# Shaping an antibody against a rhodanese domain

The target, a rhodanese domain-containing protein from Eggerthellales: MAAQIVDAQFVRSHIGKLPIIDVRPAELYDEGHIPTAINVCVADFDRYGAEEADEFSKECRRHAFTEECPIIVYCQVGRHAKQACDLLEAEGYQHLYLYLGSFDDWASDPENPIEK

The starting antibody Fv: VH: QVQLQESGPGLVKPSETLSLTCTVSGGSISSDVYIWGWIRQPPGKGLEWIGSIFHSGKTSYNPSLKSRVTISVDTSKNQFSLKMNSMTAADTAVYYCARLDFSIIYRGRRLFVMSFAYWGQGTLVTVSS VL: QSALTQPPSVSGAPGQRVAISCTGSSANFGPGNFIHWYQQLPRTAPKLLIYGNDQRPSGVPDRFSGSQSGTSASLVITGLQPEDEADYFCQSTDRRLRAKVFGTGTKVTVL

Folding the sequences together gives this model.
């Protein structure tokens, strides 16, 4: 099943309730991220195959994100988050929420909290 | 506070299908993102996970029971249900519904864990031969 | 399908310390895989007692503590009280089977 697309309101209402994965480079995560988000970076989204999907899934499991977990995934603008969801889906993750607007959308609203 | 209540028949004949419903109150299956589960306990014995369902209708089943179990959700009624085919005396048990919650813990970093935080009171199902 | 192994029973006098082991395989333990504990008082539903190896939900007294190392976990009750007489179950995920698994259960008796 394809990832369910969600908006900032959904993400805001689930901070502290659902796992949130930030797939941006660590430098961007460190400058500001969605509260409670955990950084899980993918080295090269454009060249990923089945082996890289397995490695990404293993990194997620180190953060206790398992296949049954509902997980919100975001990046800077949405493209890499979509690719990350595709990798996780291939590894059997069943309940993915794609925050397509991602951090650009989040940061555009000054009422949205940002954690450093 | 969320509450879970099992309902259904207490007696099932061998070879027939068990049908149980869990009614959720104090919370919403559709708007509160959790995983909803069925667990059973034969009298005087341990707990066995039967399966779980997400509000989307996606399910996970215990492999040992998968061939005869169906779990479904009806978000409009705020309920989820268990059907188990081909009941035998070995299936006599207290049947519980439960909610699987996420919690944040810290081990030098944030980690997310799932646990069965809320349980119904259980309903005894006897399979009489 | 194998369960997590627990001793069938442990006992202690009021005020004493009891410990309950929970052992399994690498499929039940490892990175991102946690042990949870449930208390089941007589004729009641199980109640979450410890999650994430060692975390207490609100309302659980601090005389209950949990730990995990290798393929083993432990629940410790200090200052044992009569109301602690119950069955205790550990629980994890079997990653090979992709199934939730419970321990065999331990009856705690308060003498």
């Amino acid at each position: 099943m394809a990832a369910q697309i969600v908006d900032a309101q959904f993400v805001r209402s689930h901070i502290g309730k659902l796992p949130i994965i930030d797939v941006r480079p660590a430098e961007l995560y460190d400058e500001g991220h969605i509260p409670t988000a955990i950084n899980v970076c993918v080295a090269d989204f454009d060249r990923y195959g089945a082996e890289e999907a397995d490695e990404f899934s293993k990194e997620c499991r180190r953060h206790a994100f398992t296949e049954e977990c509902p997980i919100i995934v975001y990046c800077q603008v949405g493209r890499h988050a979509k690719q990350a969801c595709d990798l996780l889906e291939a590894e059997g993750y069943q309940h993915l929420y794609l925050y397509l607007g991602s951090f650009d959308d989040w940061a555009s609203d000054p009422e949205n909290p940002i954690e450093k | 506070q969320v509450q879970l209540q099992e309902s259904g028949p207490g007696l099932v004949k061998p070879s027939e299908t068990l049908s149980l419903t869990c009614t959720v109150s104090g919370g919403s299956i559709s708007s509160d993102v959790y995983i909803w589960g069925w667990i059973r306990q034969p009298p005087g014995k341990g707990l066995e996970w039967i399966g779980s369902i997400f509000h989307s209708g996606k399910t996970s089943y215990n492999p040992s029971l998968k061939s005869r179990v169906t779990i479904s959700v009806d978000t409009s009624k705020n309920q989820f249900s268990l059907k188990m085919n081909s009941m035998t005396a070995a299936d006599t048990a207290v049947y519980y519904c439960a909610r699987l919650d996420f919690s944040i813990i810290y081990r030098g970093r944030r980690l997310f864990v799932m646990s069965f935080a809320y349980w119904g009171q259980g309903t005894l199902v006897t399979v009489s031969s | 399908q194998s369960a997590l192994t627990q001793p069938p029973s442990v006992s202690g006098a009021p005020g004493q310390r009891v410990a309950i082991s929970c052992t399994g395989s690498s499929a039940n333990f490892g990175p991102g895989n946690f042990i949870h504990w449930y208390q089941q008082l007589p004729r009641t539903a199980p109640k979450l007692l410890i999650y994430g190896n060692d975390q207490r939900p609100s309302g659980v007294p601090d005389r209950f503590s949990g730990s995990q190392s290798g393929t083993s976990a432990s629940l410790v009750i200090t200052g044992l009280q009569p109301e602690d007489e119950a069955d205790y179950f550990c629980q994890s995920t079997d990653r090979r089977l992709r199934a939730k698994v419970f321990g065999t259960g331990t009856k705690v008796t308060v003498l």

Numbering is sequential along each chain. Antibody residues carry VH or VL, and unprefixed residues belong to the target.

The site combines a hydrophobic patch (L18, P19, I38, F65, P70) with acidic E68 and E115, basic R61, and the rings of H63, H95 and Y97. Structures and outcomes are computed rather than measured, with each effect resting on a prediction model's interface score. Each variant is built on and compared with the current lead, initially the starting design.

## Around E68 and the hydrophobic patch

What does VH I35→S + VH T59→H do? It is predicted to bind worse. Isoleucine rests against E68, while the shorter serine finds no lasting contact. VH position 59 only grazes Q94 either way, so lost packing in CDR-H1 is a plausible cause.

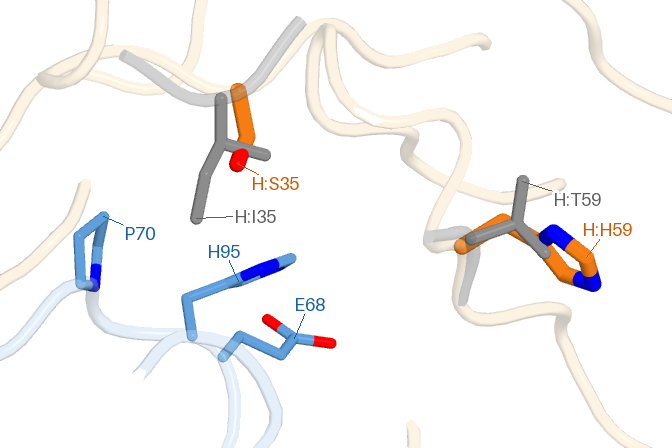
VH I35→S + VH T59→H near E68, P70 and H95, with old side chains gray, new ones orange and target residues blue. These views use one predicted model apiece and draw its polar contacts as dashes; only those that persist from model to model count as bonds in the text.

How does VH S52→F + VH L111→V + VH F112→Y + VL P31→N fare? Computed binding goes down. VH F52 reaches E68, and VH V111 touches A64 in place of H63. At VH 112, tyrosine loses phenylalanine's contact with L18 and its backbone hydrogen bond to H63. The added hydroxyl may suit this greasy patch poorly.

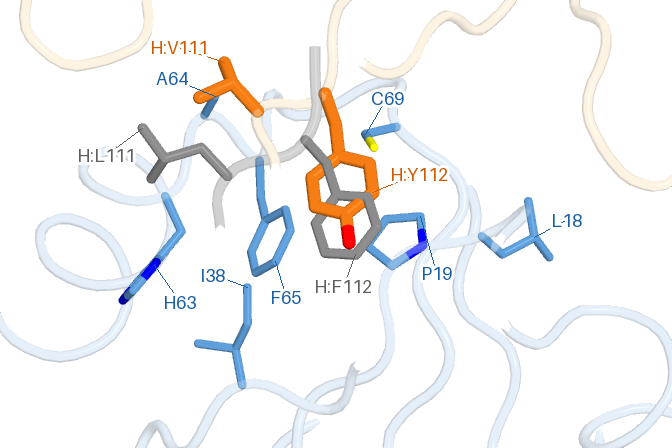
VH F112→Y + VH L111→V beside L18, P19, H63 and F65.

What about VH I35→T + VH L100→N + VH M114→R + VL G32→D? This variant is inferior by the score. VL D32 meets the oppositely charged R61, and VH R114 keeps methionine's contact with C69. VH T35 hardly reaches E68, again suggesting a cost to shrinking that side chain.

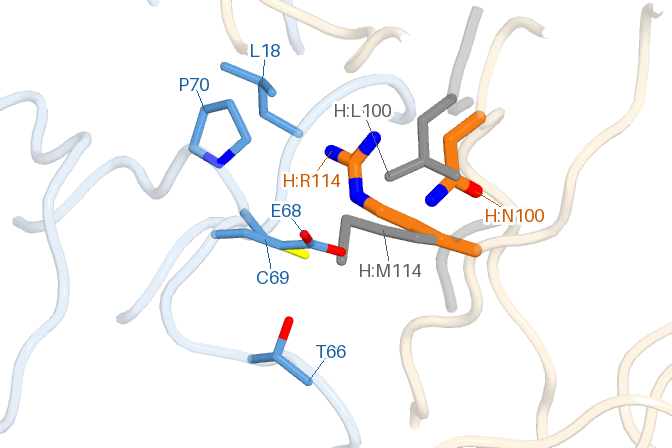
VH M114→R + VH L100→N near E68 and C69.

## CDR-H3 and its neighbours

What follows from VH F102→P + VH R110→K + VH L111→T + VH M114→R? The variant is predicted to bind better and becomes the current lead. VH K110 keeps arginine's salt bridge to E115 and adds hydrogen bonds to Y29, the A37 backbone and, through its own backbone, H63. VH T111 adds a hydrogen bond to the H63 backbone, which leucine's side chain cannot make.

These polar gains may outweigh the hydrophobic contacts that VH F102 had with L18, P19, C69 and P70, though no single substitution can take the credit.

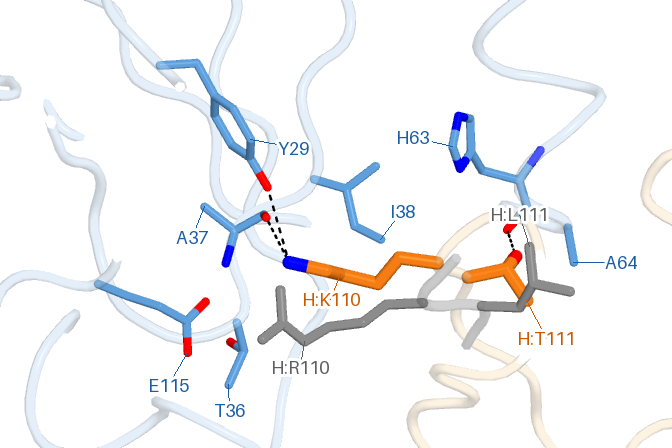
VH R110→K + VH L111→T among Y29, A37, H63 and E115.

What happens with VH F112→G + VL G32→F? Computed binding drops steeply. In the current lead, VH F112 lies against K17, L18, P19 and F65, and glycine has no side chain to put there. The variant cannot be placed reliably on the target, so its new contacts are unknown.

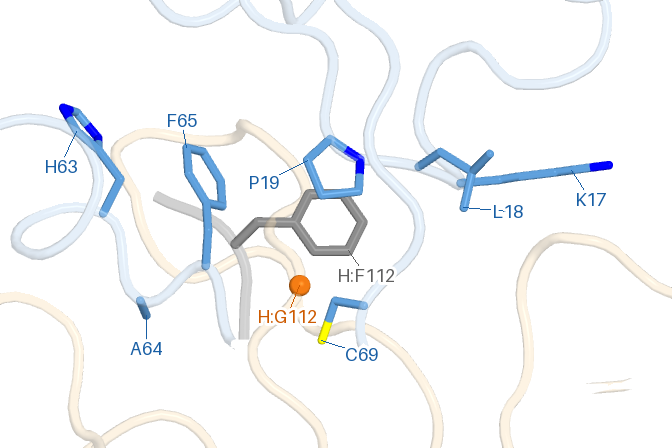
VH F112→G near L18, P19 and F65, with the variant laid onto the earlier design's pose.

And VH F112→A + VL F34→W? The pair is predicted to be severely damaging. Alanine still touches P19 and F65 but loses K17 and L18, while VL W34 meets A64 as phenylalanine does. The patch probably needs more hydrophobic bulk than a methyl group offers.

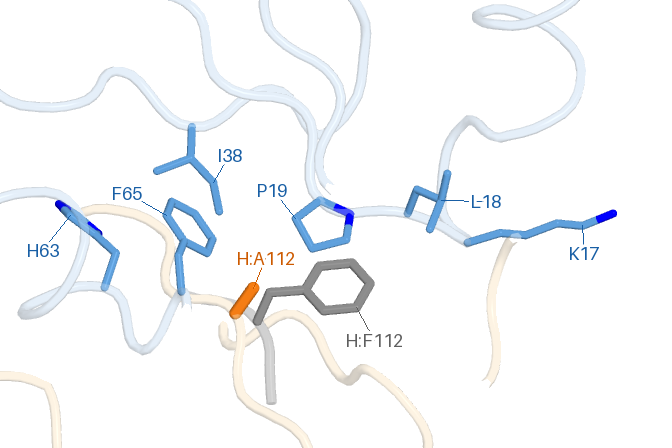
VH F112→A beside K17, L18, P19 and F65.

## The VH loops, from Y97 to E115

How does VH V33→I + VH F54→L + VH L100→R + VH R114→H compare? It is inferior by the score. VH I33 extends to H14 and L18, VH R100 forms a salt bridge with E68, and the other two positions keep their partners. VH S60 loses its hydrogen bond to E68, but the contacts do not clearly explain the decline.

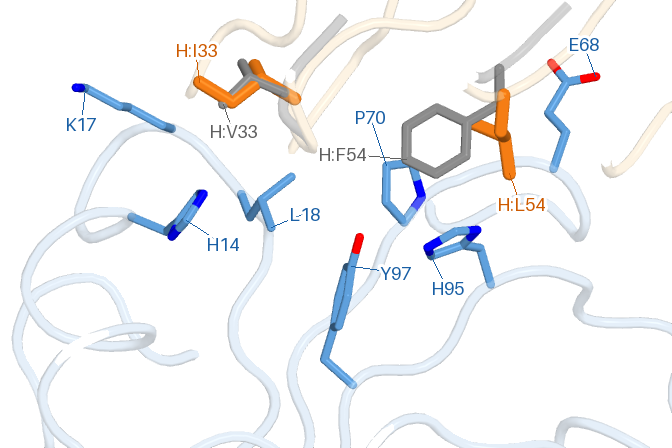
VH V33→I + VH F54→L near H14, L18, P70 and H95.

What is the effect of VH D32→M + VH F54→H? The variant is predicted to bind far worse, and its placement is too uncertain to read. In the current lead, VH D32 touches F10 and hydrogen bonds to Y97, while VH F54 covers P70 and H95. Removing the carboxylate or making the ring more polar could each be responsible.

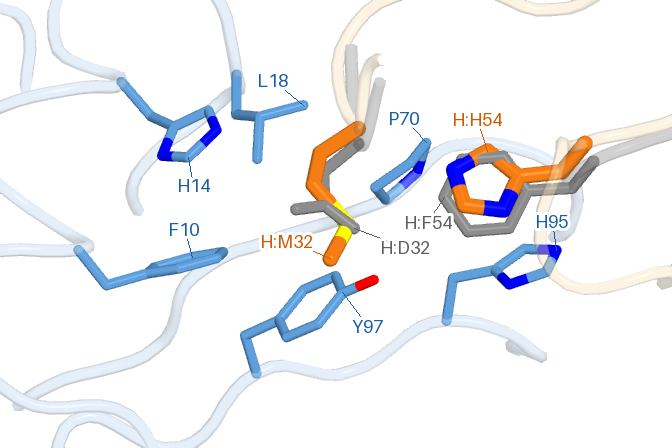
VH D32→M + VH F54→H with F10, P70, H95 and Y97.

Where does VH H55→S + VH K110→R land? Computed binding goes down. Serine gives up a faint contact with Y97. Arginine keeps the E115 salt bridge but lacks lysine's hydrogen bond to Y29, and VH S60 lets go of E68. Either missing bond may contribute.

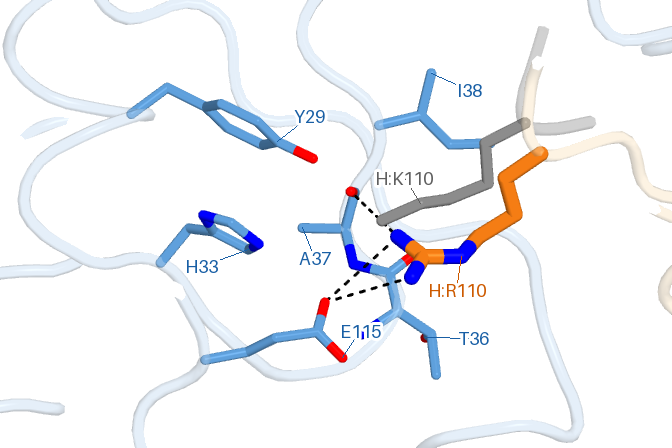
VH K110→R near Y29, A37 and E115.

What does VH K58→T + VL R98→K bring? It is predicted to be advantageous, and both substitutions join the current lead. Threonine touches Q94 as well as H95, whereas VL K98 loses arginine's salt bridge to E67. A compact polar side chain may fit well beside Q94 and H95, although the two effects cannot be separated.

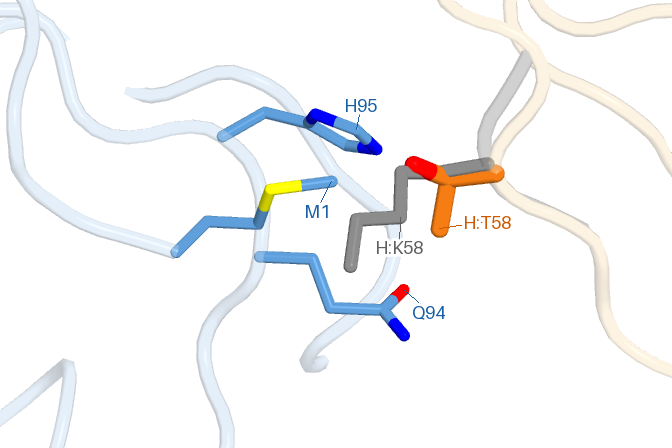
VH K58→T beside Q94 and H95.

## The R61 to E68 stretch and its surroundings

How does VH I35→T + VH Y106→E + VH V113→A + VL R95→Y perform? It is far inferior by the score. VL Y95 settles against R61 and T66, but the VH substitutions loosen the contact with E68 and remove light touches on T36 and A64. VH T111 also loses its hydrogen bond to H63, and these losses may add up.

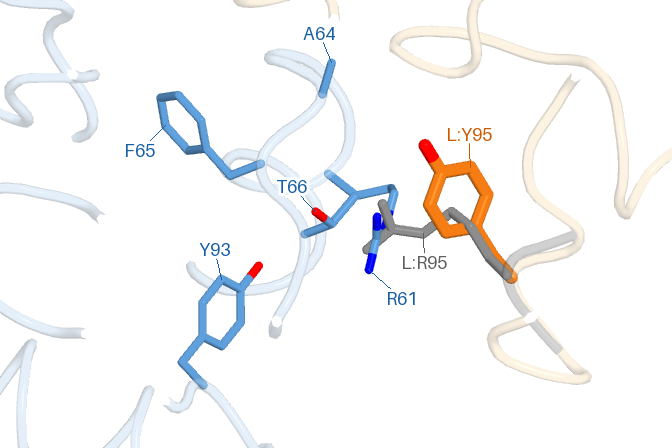
VL R95→Y near R61 and T66.

What comes of VH D32→E + VH S52→V? Computed binding falls sharply. The longer glutamate hydrogen bonds to H14 instead of Y97, and both VH V52 and VH I35 are out of contact with E68. Since the charge is unchanged, reach may matter at VH 32, though valine could share the blame.

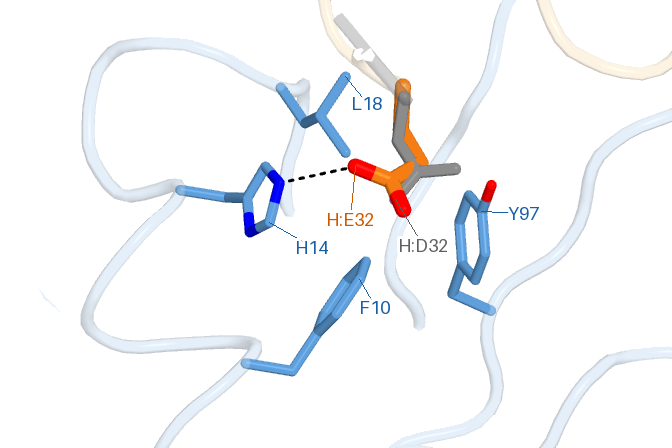
VH D32→E among F10, H14 and Y97.

What about VH T59→L + VH F112→H + VH R114→N + VL R95→G? This set is predicted to be highly damaging. The antibody shifts on the target, and the more polar histidine leaves L18 and P19. VH N114 gains hydrogen bonds to T66 and the A64 backbone, apparently too little to compensate, especially as VH R109 loses E59 and VH K110 loses Y29.

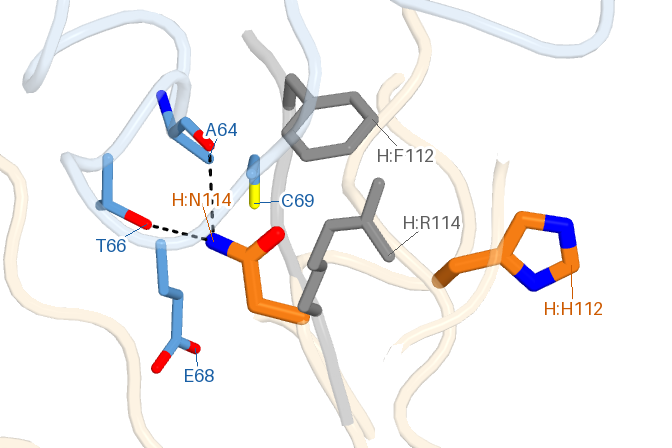
VH F112→H + VH R114→N near A64, T66 and C69, with the old binder laid onto the new pose.

How does VH F54→H + VH T58→L + VH L100→R + VL R95→D turn out? It is predicted to bind much worse. Histidine keeps H95 but loses P70, leucine retains threonine's partners, and VL D95 only brushes R61. Lost hydrophobic contact may contribute, and a salt bridge from VH R100 to E68 again comes without a net gain.

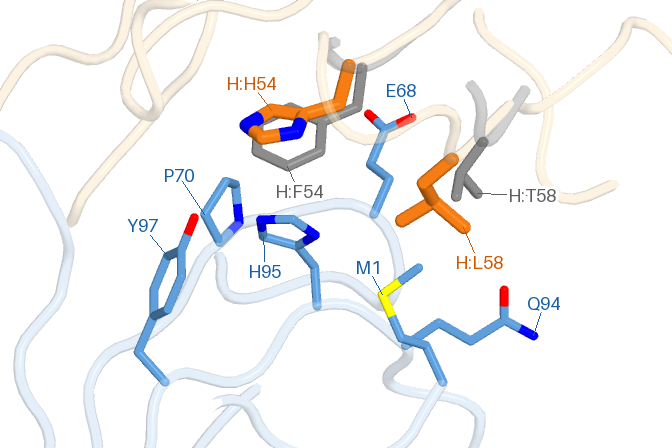
VH T58→L + VH F54→H beside P70, Q94 and H95.

What changes with VH R109→Q + VH K110→R + VL R95→W + VL K98→Q? The set is predicted to be tolerated, scoring about the same, and the current lead stays. VH Q109 loses the E59 salt bridge, perhaps offset by VL W95 lying along R61, A64, F65 and T66 and by VL Q98 bonding to the E67 backbone. Here VH R110 keeps the Y29 hydrogen bond, so that bond does not require lysine.

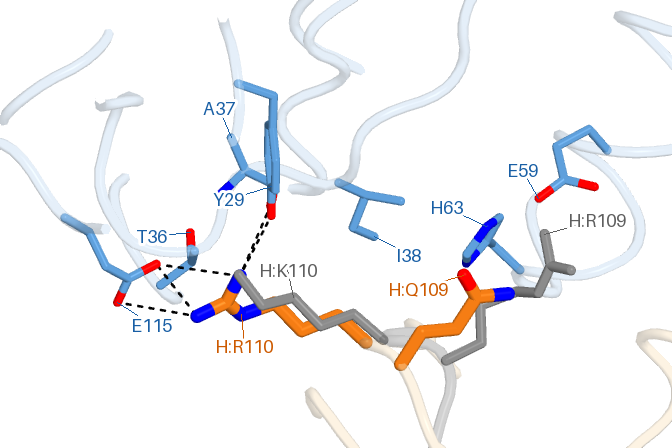
VH K110→R + VH R109→Q with Y29, E59, H63 and E115.

And VH T58→H + VH R114→L? Computed binding goes down a long way. Histidine adds a hydrogen bond to Q94, and leucine touches E68 as well as C69, while VH T111 loses its bond to H63. These contacts leave so large a drop unexplained.

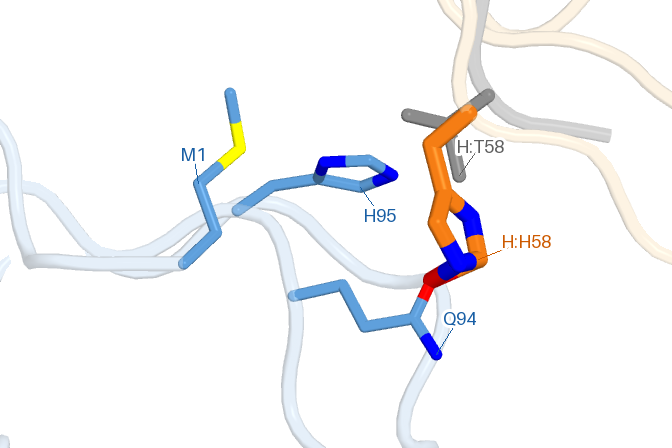
VH T58→H near Q94 and H95.

What does VL K98→Y + VL K100→H do? The variant is superior by the score and becomes the current lead. Tyrosine trades a faint contact with E67 for R61, and aromatic rings often sit well against arginine. Histidine gives up the salt bridge to E68, but VH S52 now hydrogen bonds to that glutamate, VH F54 leans on it, and VH S56 bonds to H95. The benefit may come from this wider resettling.

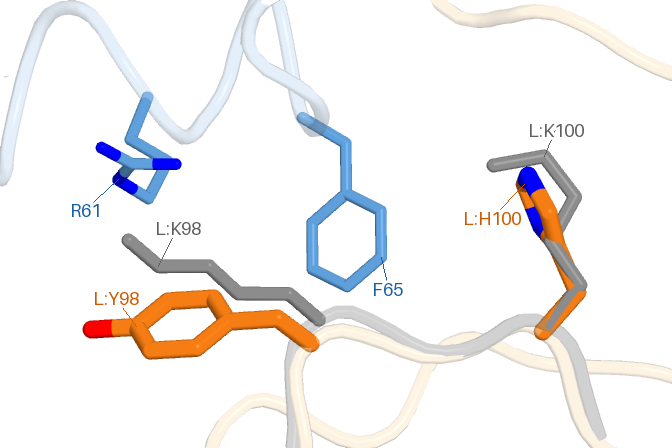
VL K98→Y + VL K100→H near R61 and F65, with the old binder laid onto the new pose.

## The whole interface

The best design carries VH K58→T + VH F102→P + VH R110→K + VH L111→T + VH M114→R + VL R98→Y + VL K100→H and is predicted to bind far better than the start.

Its sequence: VH: QVQLQESGPGLVKPSETLSLTCTVSGGSISSDVYIWGWIRQPPGKGLEWIGSIFHSGTTSYNPSLKSRVTISVDTSKNQFSLKMNSMTAADTAVYYCARLDPSIIYRGRKTFVRSFAYWGQGTLVTVSS VL: QSALTQPPSVSGAPGQRVAISCTGSSANFGPGNFIHWYQQLPRTAPKLLIYGNDQRPSGVPDRFSGSQSGTSASLVITGLQPEDEADYFCQSTDRRLYAHVFGTGTKVTVL

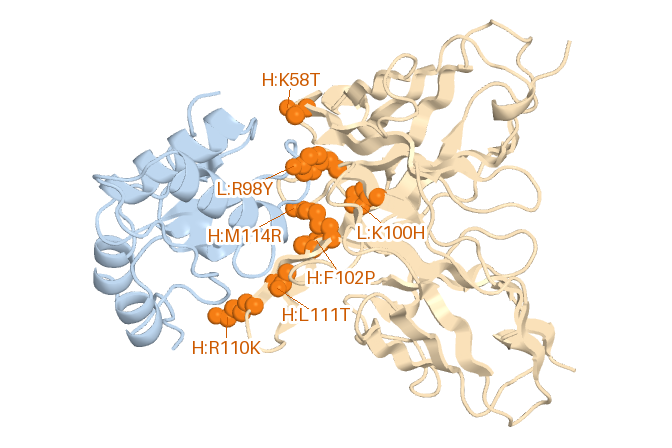
The final complex, with the target pale blue, the binder pale orange and side chains that differ from the start as orange spheres.

Because substitutions come in groups, the preferences at each position are inferences. The predictions favor phenylalanine at VH 112 over L18 and P19, and at VH 54 against P70 and H95. They favor a long, positive side chain at VH 110 that reaches both E115 and Y29, with threonine at VH 111 beside H63.

Around these anchors, they favor aspartate at VH 32 for Y97, compact threonine at VH 58 for Q94 and H95, and tyrosine at VL 98 for R61. E68 appears well served by VH I35 and the hydroxyls of VH S52 and VH S60, without a salt bridge.

The predictions argue against smaller or more polar residues at VH 35, VH 54 and VH 112, longer ones at VH 32, and adding arginine at VH 100 simply to pair a charge.